The target is the STAS/SEC14 domain-containing protein from Chondromyces apiculatus DSM 436.

Target sequence: MREIYRSDYNVIAVDDERRLVRRTRTALPYPSFAEIGDIMEEMMRALGTLDRARHVQLADVRLGPPRNDAAFEQFIAPFTQQLYRGFRRCAILVKTHAGRLQFTRILNHGGYEHVQVHLDEVTAMAWLLSPSIPPRPPR

Starting binder: MSDRDEERYEELREQQSEVRRRLFSRLSDMDDDDILRWVAETRPHYELFDEFEEAMAAGDLAAAAAVVRRLRQ

Computed backbone of the complex, before any changes:
Amino acid sequence: MREIYRSDYNVIAVDDERRLVRRTRTALPYPSFAEIGDIMEEMMRALGTLDRARHVQLADVRLGPPRNDAAFEQFIAPFTQQLYRGFRRCAILVKTHAGRLQFTRILNHGGYEHVQVHLDEVTAMAWLLSPSIPPRPPR
Amino acid sequence: MSDRDEERYEELREQQSEVRRRLFSRLSDMDDDDILRWVAETRPHYELFDEFEEAMAAGDLAAAAAVVRRLRQ
């Protein structure tokens, strides 16, 4: 794994052989909303070094503290969508069913068919790395 | 991407970042109701941020520059 980004909140590493990006959320609670914006921009710059369309992403957020207030969910939704946009497939690995429901809400407004939420890493990885039928042309 | 295109890419990224930082400078003292209002008021900027990211991912630096000009209005 080749590390391309590290902060107190997230680590992003790339497995070039599998064309896999692993983004690992730490257990540290996010700070103010303004600082969250800066954190997200840092990650976007790091991901900008990659051809996303040739990569899959495993977003392991199991350590992230739960946060379900409406202000946070509305604030974080567009950043979350930007993290997954353009990847061939994304799997979000969550710890709990509550986390699964939360990410499903956040992603439903974006229509992201290439993104799935999983509780089990083996299942998530099997889906990410499986052979695929070519996707339908974008509308 | 040429060295000139790479320099242009980084310049556009920094210009977009300035707009984002300016918009976000208001957040530090807001409560949850203010945050919800801010999100509703900034929705058009989020749409432009998405357009910017699409243009940058496609390597269409002219389109990305046009989005930055709209963001700066």

Nothing here comes from a binding measurement; every structure and effect is predicted.

Q: The starting binder has no reliable pose, so its contacts are unknown. What is the predicted effect on binding of mutating it with S28E in helix 1 and E53T in helix 2?

A: Decline. The pose remains uncertain, leaving no contacts to explain why. The starting binder stays as the parent sequence.

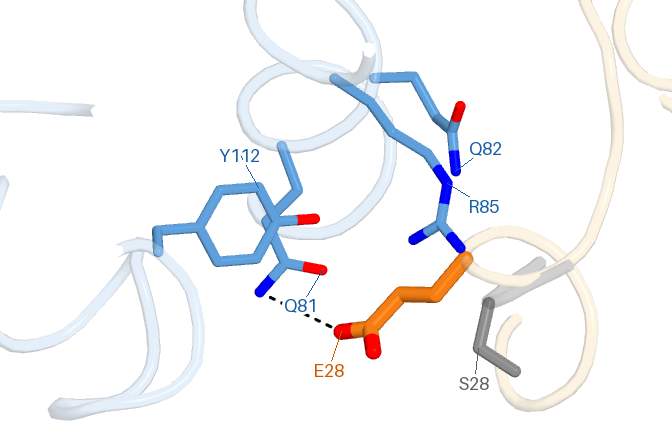
S28E near target Q81, Q82, R85 and Y112, with the old binder overlaid on the new pose, the old side chain gray, the new one orange and target residues blue. Each close-up shows one of several predicted models, with close polar atoms joined by dashes; the text follows the consensus of the predictions, so the two can differ.

Q: Rank F24K plus L27V, both in helix 1, against the parent sequence: which is predicted to bind more strongly?

A: The parent sequence. Neither docks convincingly, so we can only guess that giving up hydrophobic surface hurts.

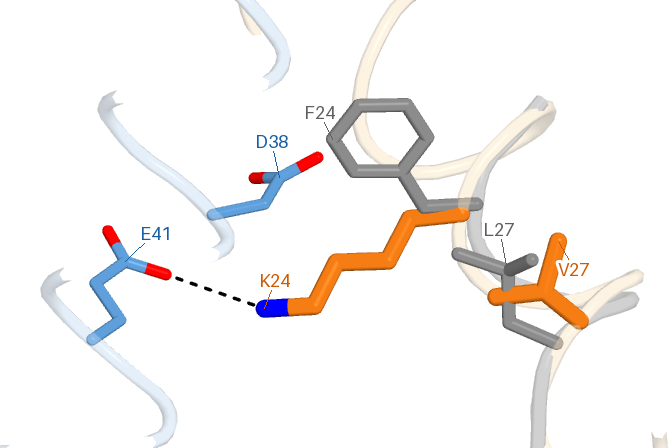
F24K and L27V near target D38 and E41, old binder overlaid on the new pose.

Q: Do R13K and L27F in helix 1, with V39E in helix 2, make the binder bind better?

A: No, predicted binding is worse. There is still no trustworthy interface to interpret, and we discard all three.

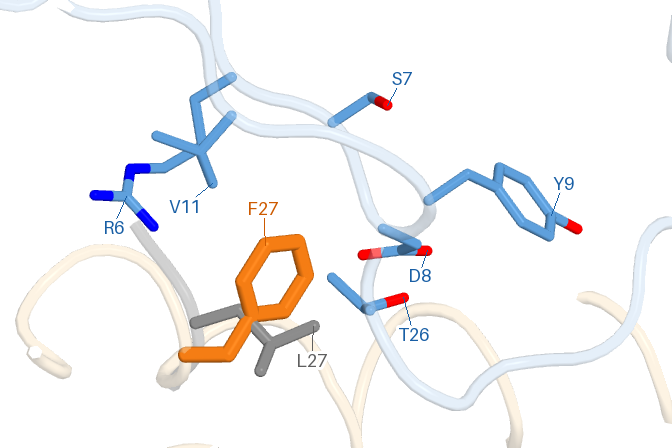
L27F near target R6, D8, Y9 and T26, old binder overlaid on the new pose.

Q: Do R13W and R20Q, both in helix 1, cost us anything?

A: Yes, predicted binding falls. The binder again finds no definite placement, and the parent sequence stands.

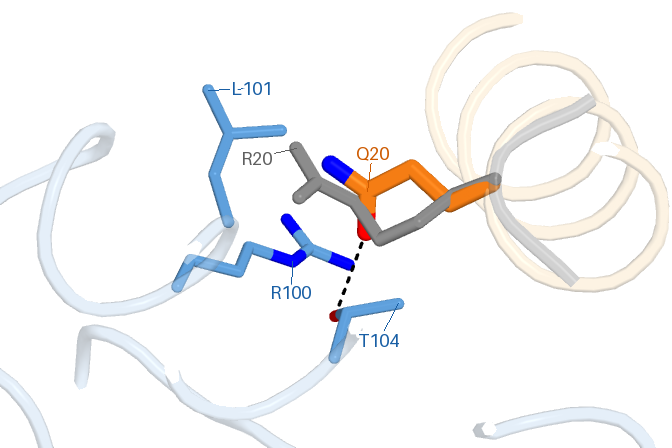
R20Q near target R100, L101 and T104, old binder overlaid on the new pose.

Q: What is the predicted consequence of R13Y in helix 1 with I35Q in helix 2?

A: Improvement, and a large one. A defined pose emerges, with Y13 against target E41 and R45, and Q35 against target F33. Tyrosine can lie along those long side chains without bringing positive charge near R45, which may help, although the two mutations are not tested separately. This becomes the parent sequence.

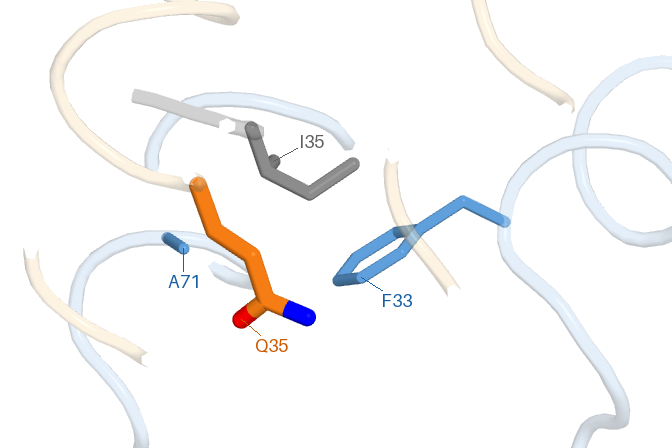
I35Q with target F33 and A71.

Q: In binder helix 2, V39 rests on target Q74 and F75, E53 touches target M44 near the like-charged E41, and E54 forms a salt bridge with target R85. How does V39I, E53T and E54I together rank against the parent sequence?

A: The variant is predicted to be stronger. I39 additionally reaches target A71, T53 keeps M44, and I54 has no lasting contact. Binder Q35 leaves F33, and binder D50 loses a hydrogen bond to target Q82. Fuller packing and less repulsion plausibly outweigh these losses. All three mutations enter the parent sequence.

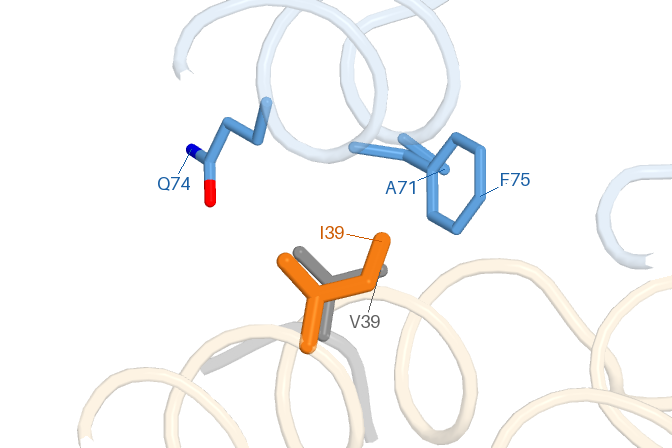
V39I with target A71, Q74 and F75.

Q: Binder S25 in helix 1 grazes target A34, and binder Q35 now sits against target A71. Do S25Y and Q35W improve binding?

A: No, predicted binding is far worse. The pose changes, with W35 on target M44, P78, F79 and Q82, and Y25 making no consistent contact. The added bulk may not fit the earlier arrangement. We keep neither.

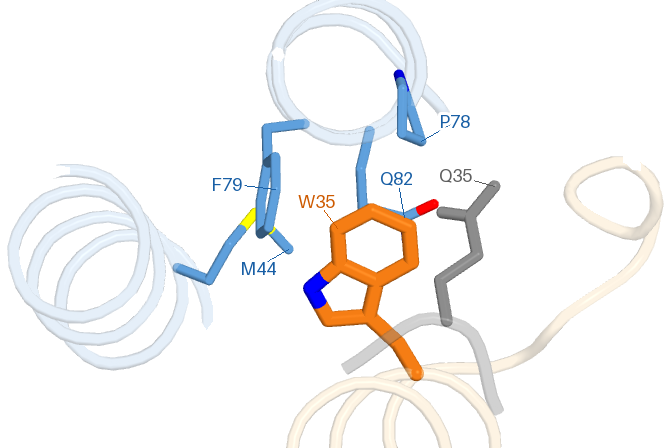
Q35W with target M44, P78, F79 and Q82, old binder overlaid on the new pose.

Q: Binder Y13 lies on target E41 and R45, while binder A57 in helix 2 just brushes target G48. Do Y13R and A57E cost us anything?

A: Yes, the predicted loss is large, and no reliable pose remains. Arginine beside R45 is a plausible culprit, though A57E could contribute. The parent sequence stays.

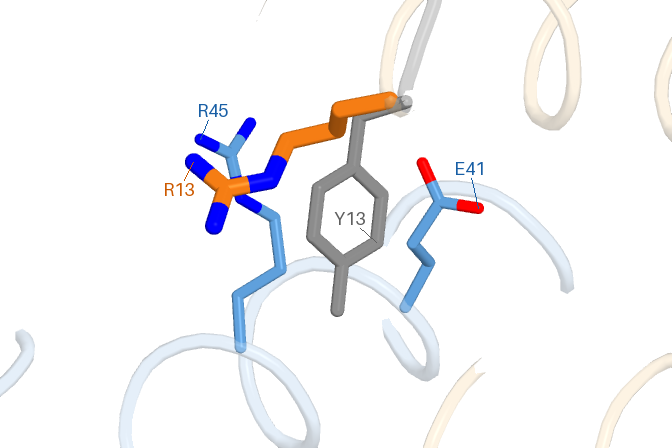
Y13R with target E41 and R45, variant overlaid on the parent pose.

Q: In helix 2, binder W38 has no regular target contact, while binder D50 touches target Q82 and pairs with R85. What is the predicted effect of W38Y with D50G?

A: None, or close to it. Y38 stays off the target, and G50 only skims Q82. Binder F24 gains target G37 and F79, and binder R43 bonds to the target's Q74 backbone. Meanwhile binder R20 leaves F79, and binder S28 and Y46 lose their backbone bonds to the target. The shifts may cancel, and the D50 salt bridge looks dispensable. We keep the parent sequence.

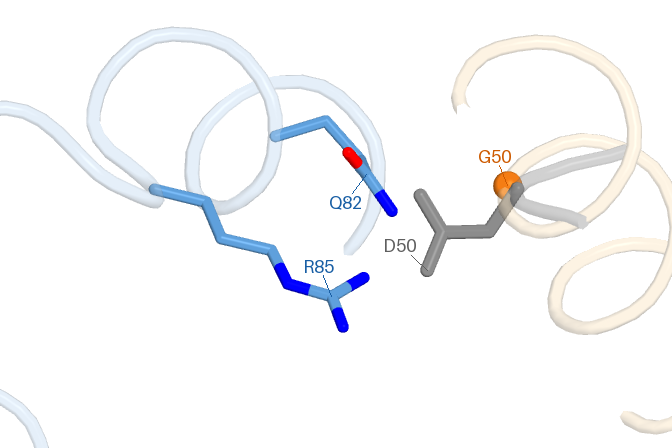
D50G with target Q82 and R85.

Q: Binder Y46 in helix 2 covers target P78 and F79 and hydrogen-bonds to the F75 backbone. Y13 rests on target E41 and R45. Which binds more strongly, Y13R with Y46M or the parent sequence?

A: The parent sequence, by a wide predicted margin. The variant has no dependable pose. Two rings leave the interface at once, so we cannot divide the blame.

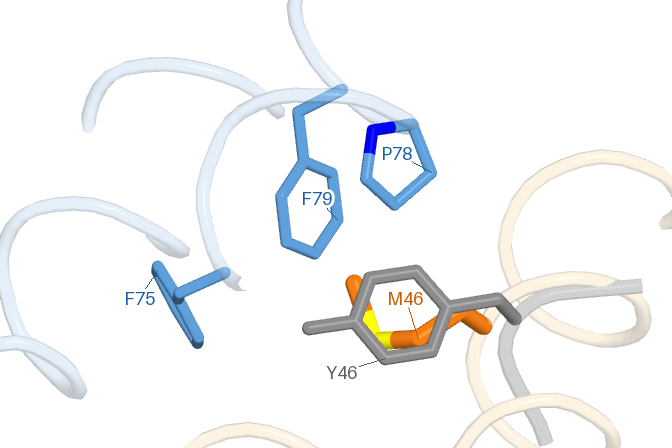
Y46M with target F75, P78 and F79, variant overlaid on the parent pose.

Q: Binder S28 hydrogen-bonds to the target's F33 backbone, Y46 sits on target P78 and F79, and A57 grazes target G48. Do S28E, Y46M and A57E help?

A: No, predicted binding drops sharply and the placement becomes uncertain. Y46M recurs, this time with Y13 intact, which adds to the suspicion against it. Nothing is carried forward.

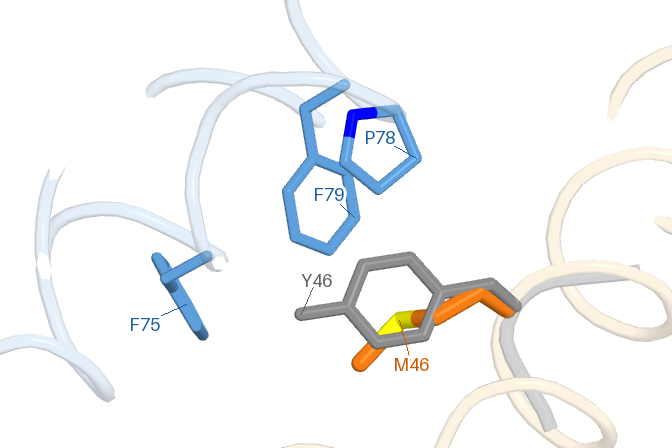
Y46M beside target F75, P78 and F79, variant overlaid on the parent pose.

Q: Binder S28 has that bond to target F33, while binder V67 in helix 3 has no stable target contact. Is there a cost to S28E with V67T?

A: Yes, predicted binding weakens, so both are dropped. E28 keeps the backbone bond and adds contact with target S32, while T67 stays clear of the target. These contacts do not explain the decline.

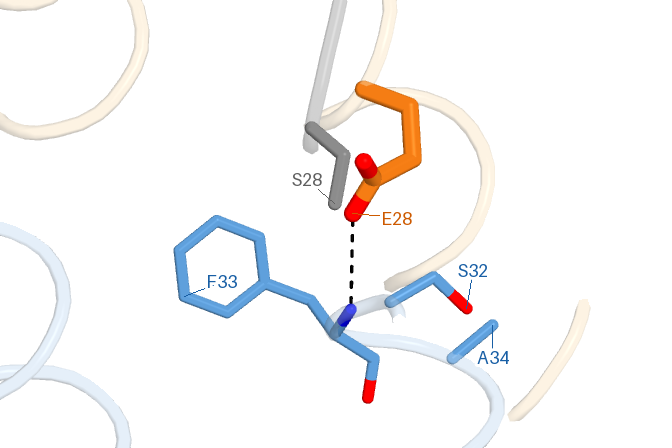
S28E with target S32, F33 and A34.

Q: Binder D29 in helix 1 has no persistent target contact, D50 meets target Q82 and R85, and A57 skims target G48. What is predicted for D29V, D50G and A57E?

A: Unchanged, roughly. V29 remains unengaged and G50 hardly reaches Q82, but E57 rests on G48 and forms salt bridges with target R52 and R85, perhaps replacing the one lost. Binder Q16 bonds to target E41 and binder F24 gains target F79, while the S28 and Y46 backbone bonds go. A57E can evidently be tolerated, but the parent sequence stays.

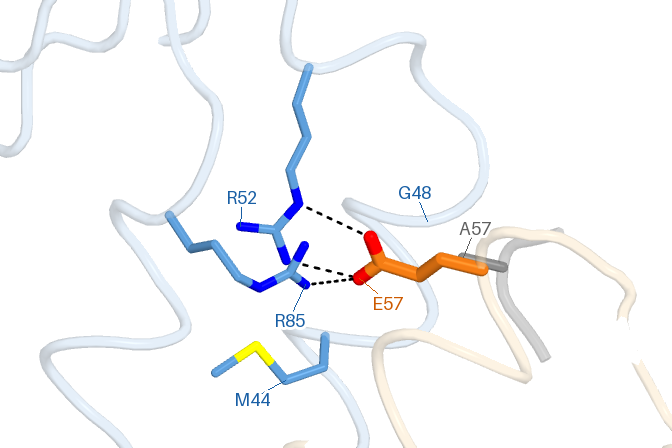
A57E with target M44, G48, R52 and R85.

Q: With binder Y46 on target F75, P78 and F79, and binder A57 beside target G48, how does Y46M plus A57E rank against the parent sequence?

A: The parent sequence is predicted to be much stronger, and the variant lacks a credible pose. Since A57E is tolerated in the previous step, Y46M is the likelier cause. The tyrosine's hydrogen bond can go without an overall penalty, so its flat ring probably supplies packing that flexible methionine cannot.

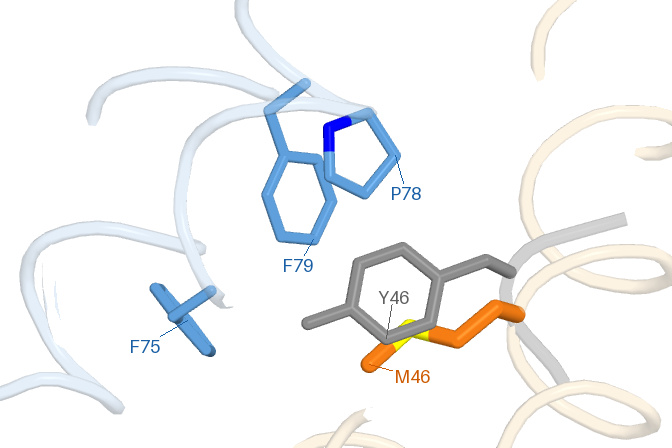
Y46M against target F75, P78 and F79, variant overlaid on the parent pose.

Q: In helix 1, binder Y13 touches target E41 and R45, and binder S17 hydrogen-bonds to E41. Do Y13R and S17K strengthen binding?

A: No, predicted binding is worse, although a pose survives. R13 lies against the like-charged R45, and K17 scarcely reaches target D38. Binder R20 loses its E41 salt bridge and F79 contact, and S28 its backbone bond, despite new contacts from binder F24 and R43. Repulsion and a disturbed network around E41 are likely reasons. Neither mutation is kept.

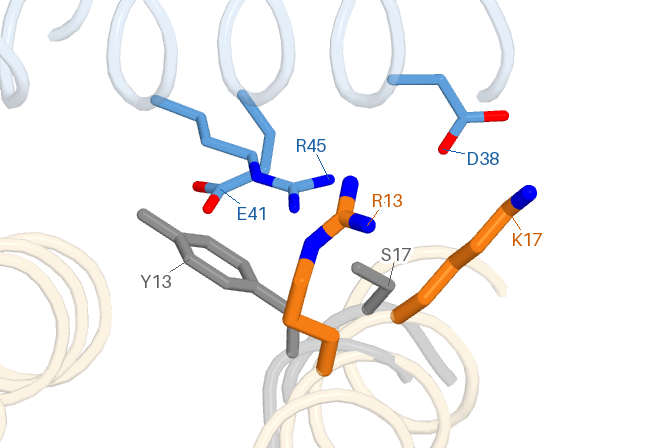
Y13R and S17K with target D38, E41 and R45.

Q: Binder Y13 meets target E41 and R45, S28 the target's F33 backbone, and Y46 target F75, P78 and F79. Do Y13R, S28D and Y46M cost anything?

A: Yes, a great deal of predicted binding, along with any clear pose. This fits the earlier losses with Y13R and Y46M but tells us little about S28D. The parent sequence stands.

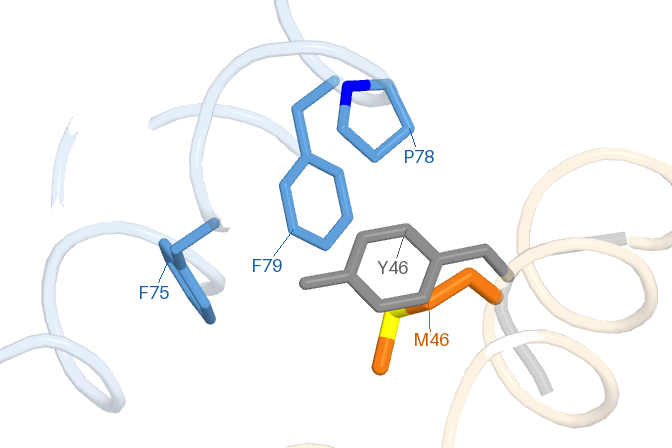
Y46M near target F75, P78 and F79, variant overlaid on the parent pose.

Q: In helix 1, binder Y9 brushes target R45 and binder F24 leans on target F75. Binder R20 bonds to the target's G37 backbone, touches F79 and forms salt bridges with D38 and E41. What is predicted for Y9T, R20E and F24G?

A: Decline, a steep one, with no reliable pose. R20E would put negative charge beside two acids, and F24G removes a ring and may loosen the helix. Either could be responsible, and Y9T cannot be excluded. We discard the variant.

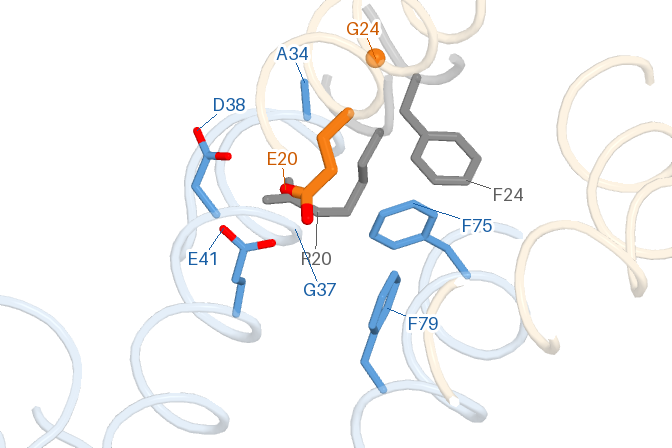
R20E and F24G with target G37, D38, E41, F75 and F79, variant overlaid on the parent pose.

The best design overall comes from the sixth step and carries R13Y, I35Q, V39I, E53T and E54I. Its modelled interface is well defined, and it is predicted to bind far better than the start.

Final binder: MSDRDEERYEELYEQQSEVRRRLFSRLSDMDDDDQLRWIAETRPHYELFDEFTIAMAAGDLAAAAAVVRRLRQ

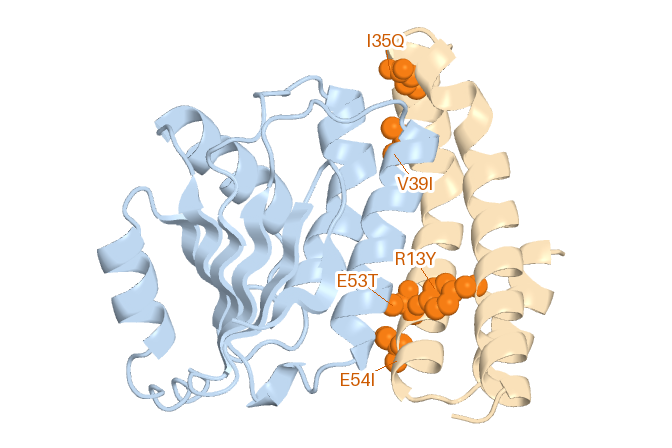
The final complex, with the target pale blue, the binder pale orange and the mutated side chains as orange spheres.

So what does this target want? The predictions favor hydrophobic cover for its F33, A71, F75, P78 and F79, supplied by binder F24, L27, L36, I39 and especially the ring of Y46. Along the target's charged helix, they favor arginines at binder 20 and 21 facing the D38 and E41 patch, serine at 17 bonding to E41, and glutamate at 10 and tyrosine at 13 meeting R45. Modest polar side chains suit binder 28, 35 and 53, while the D50 salt bridge appears optional.

With the caution that every mutation is tested alongside others, the predictions argue against methionine at binder 46, arginine at 13, glutamate at 28, bulky rings at 25 and 35 together, and reversing the charge at 20 while stripping the ring from 24.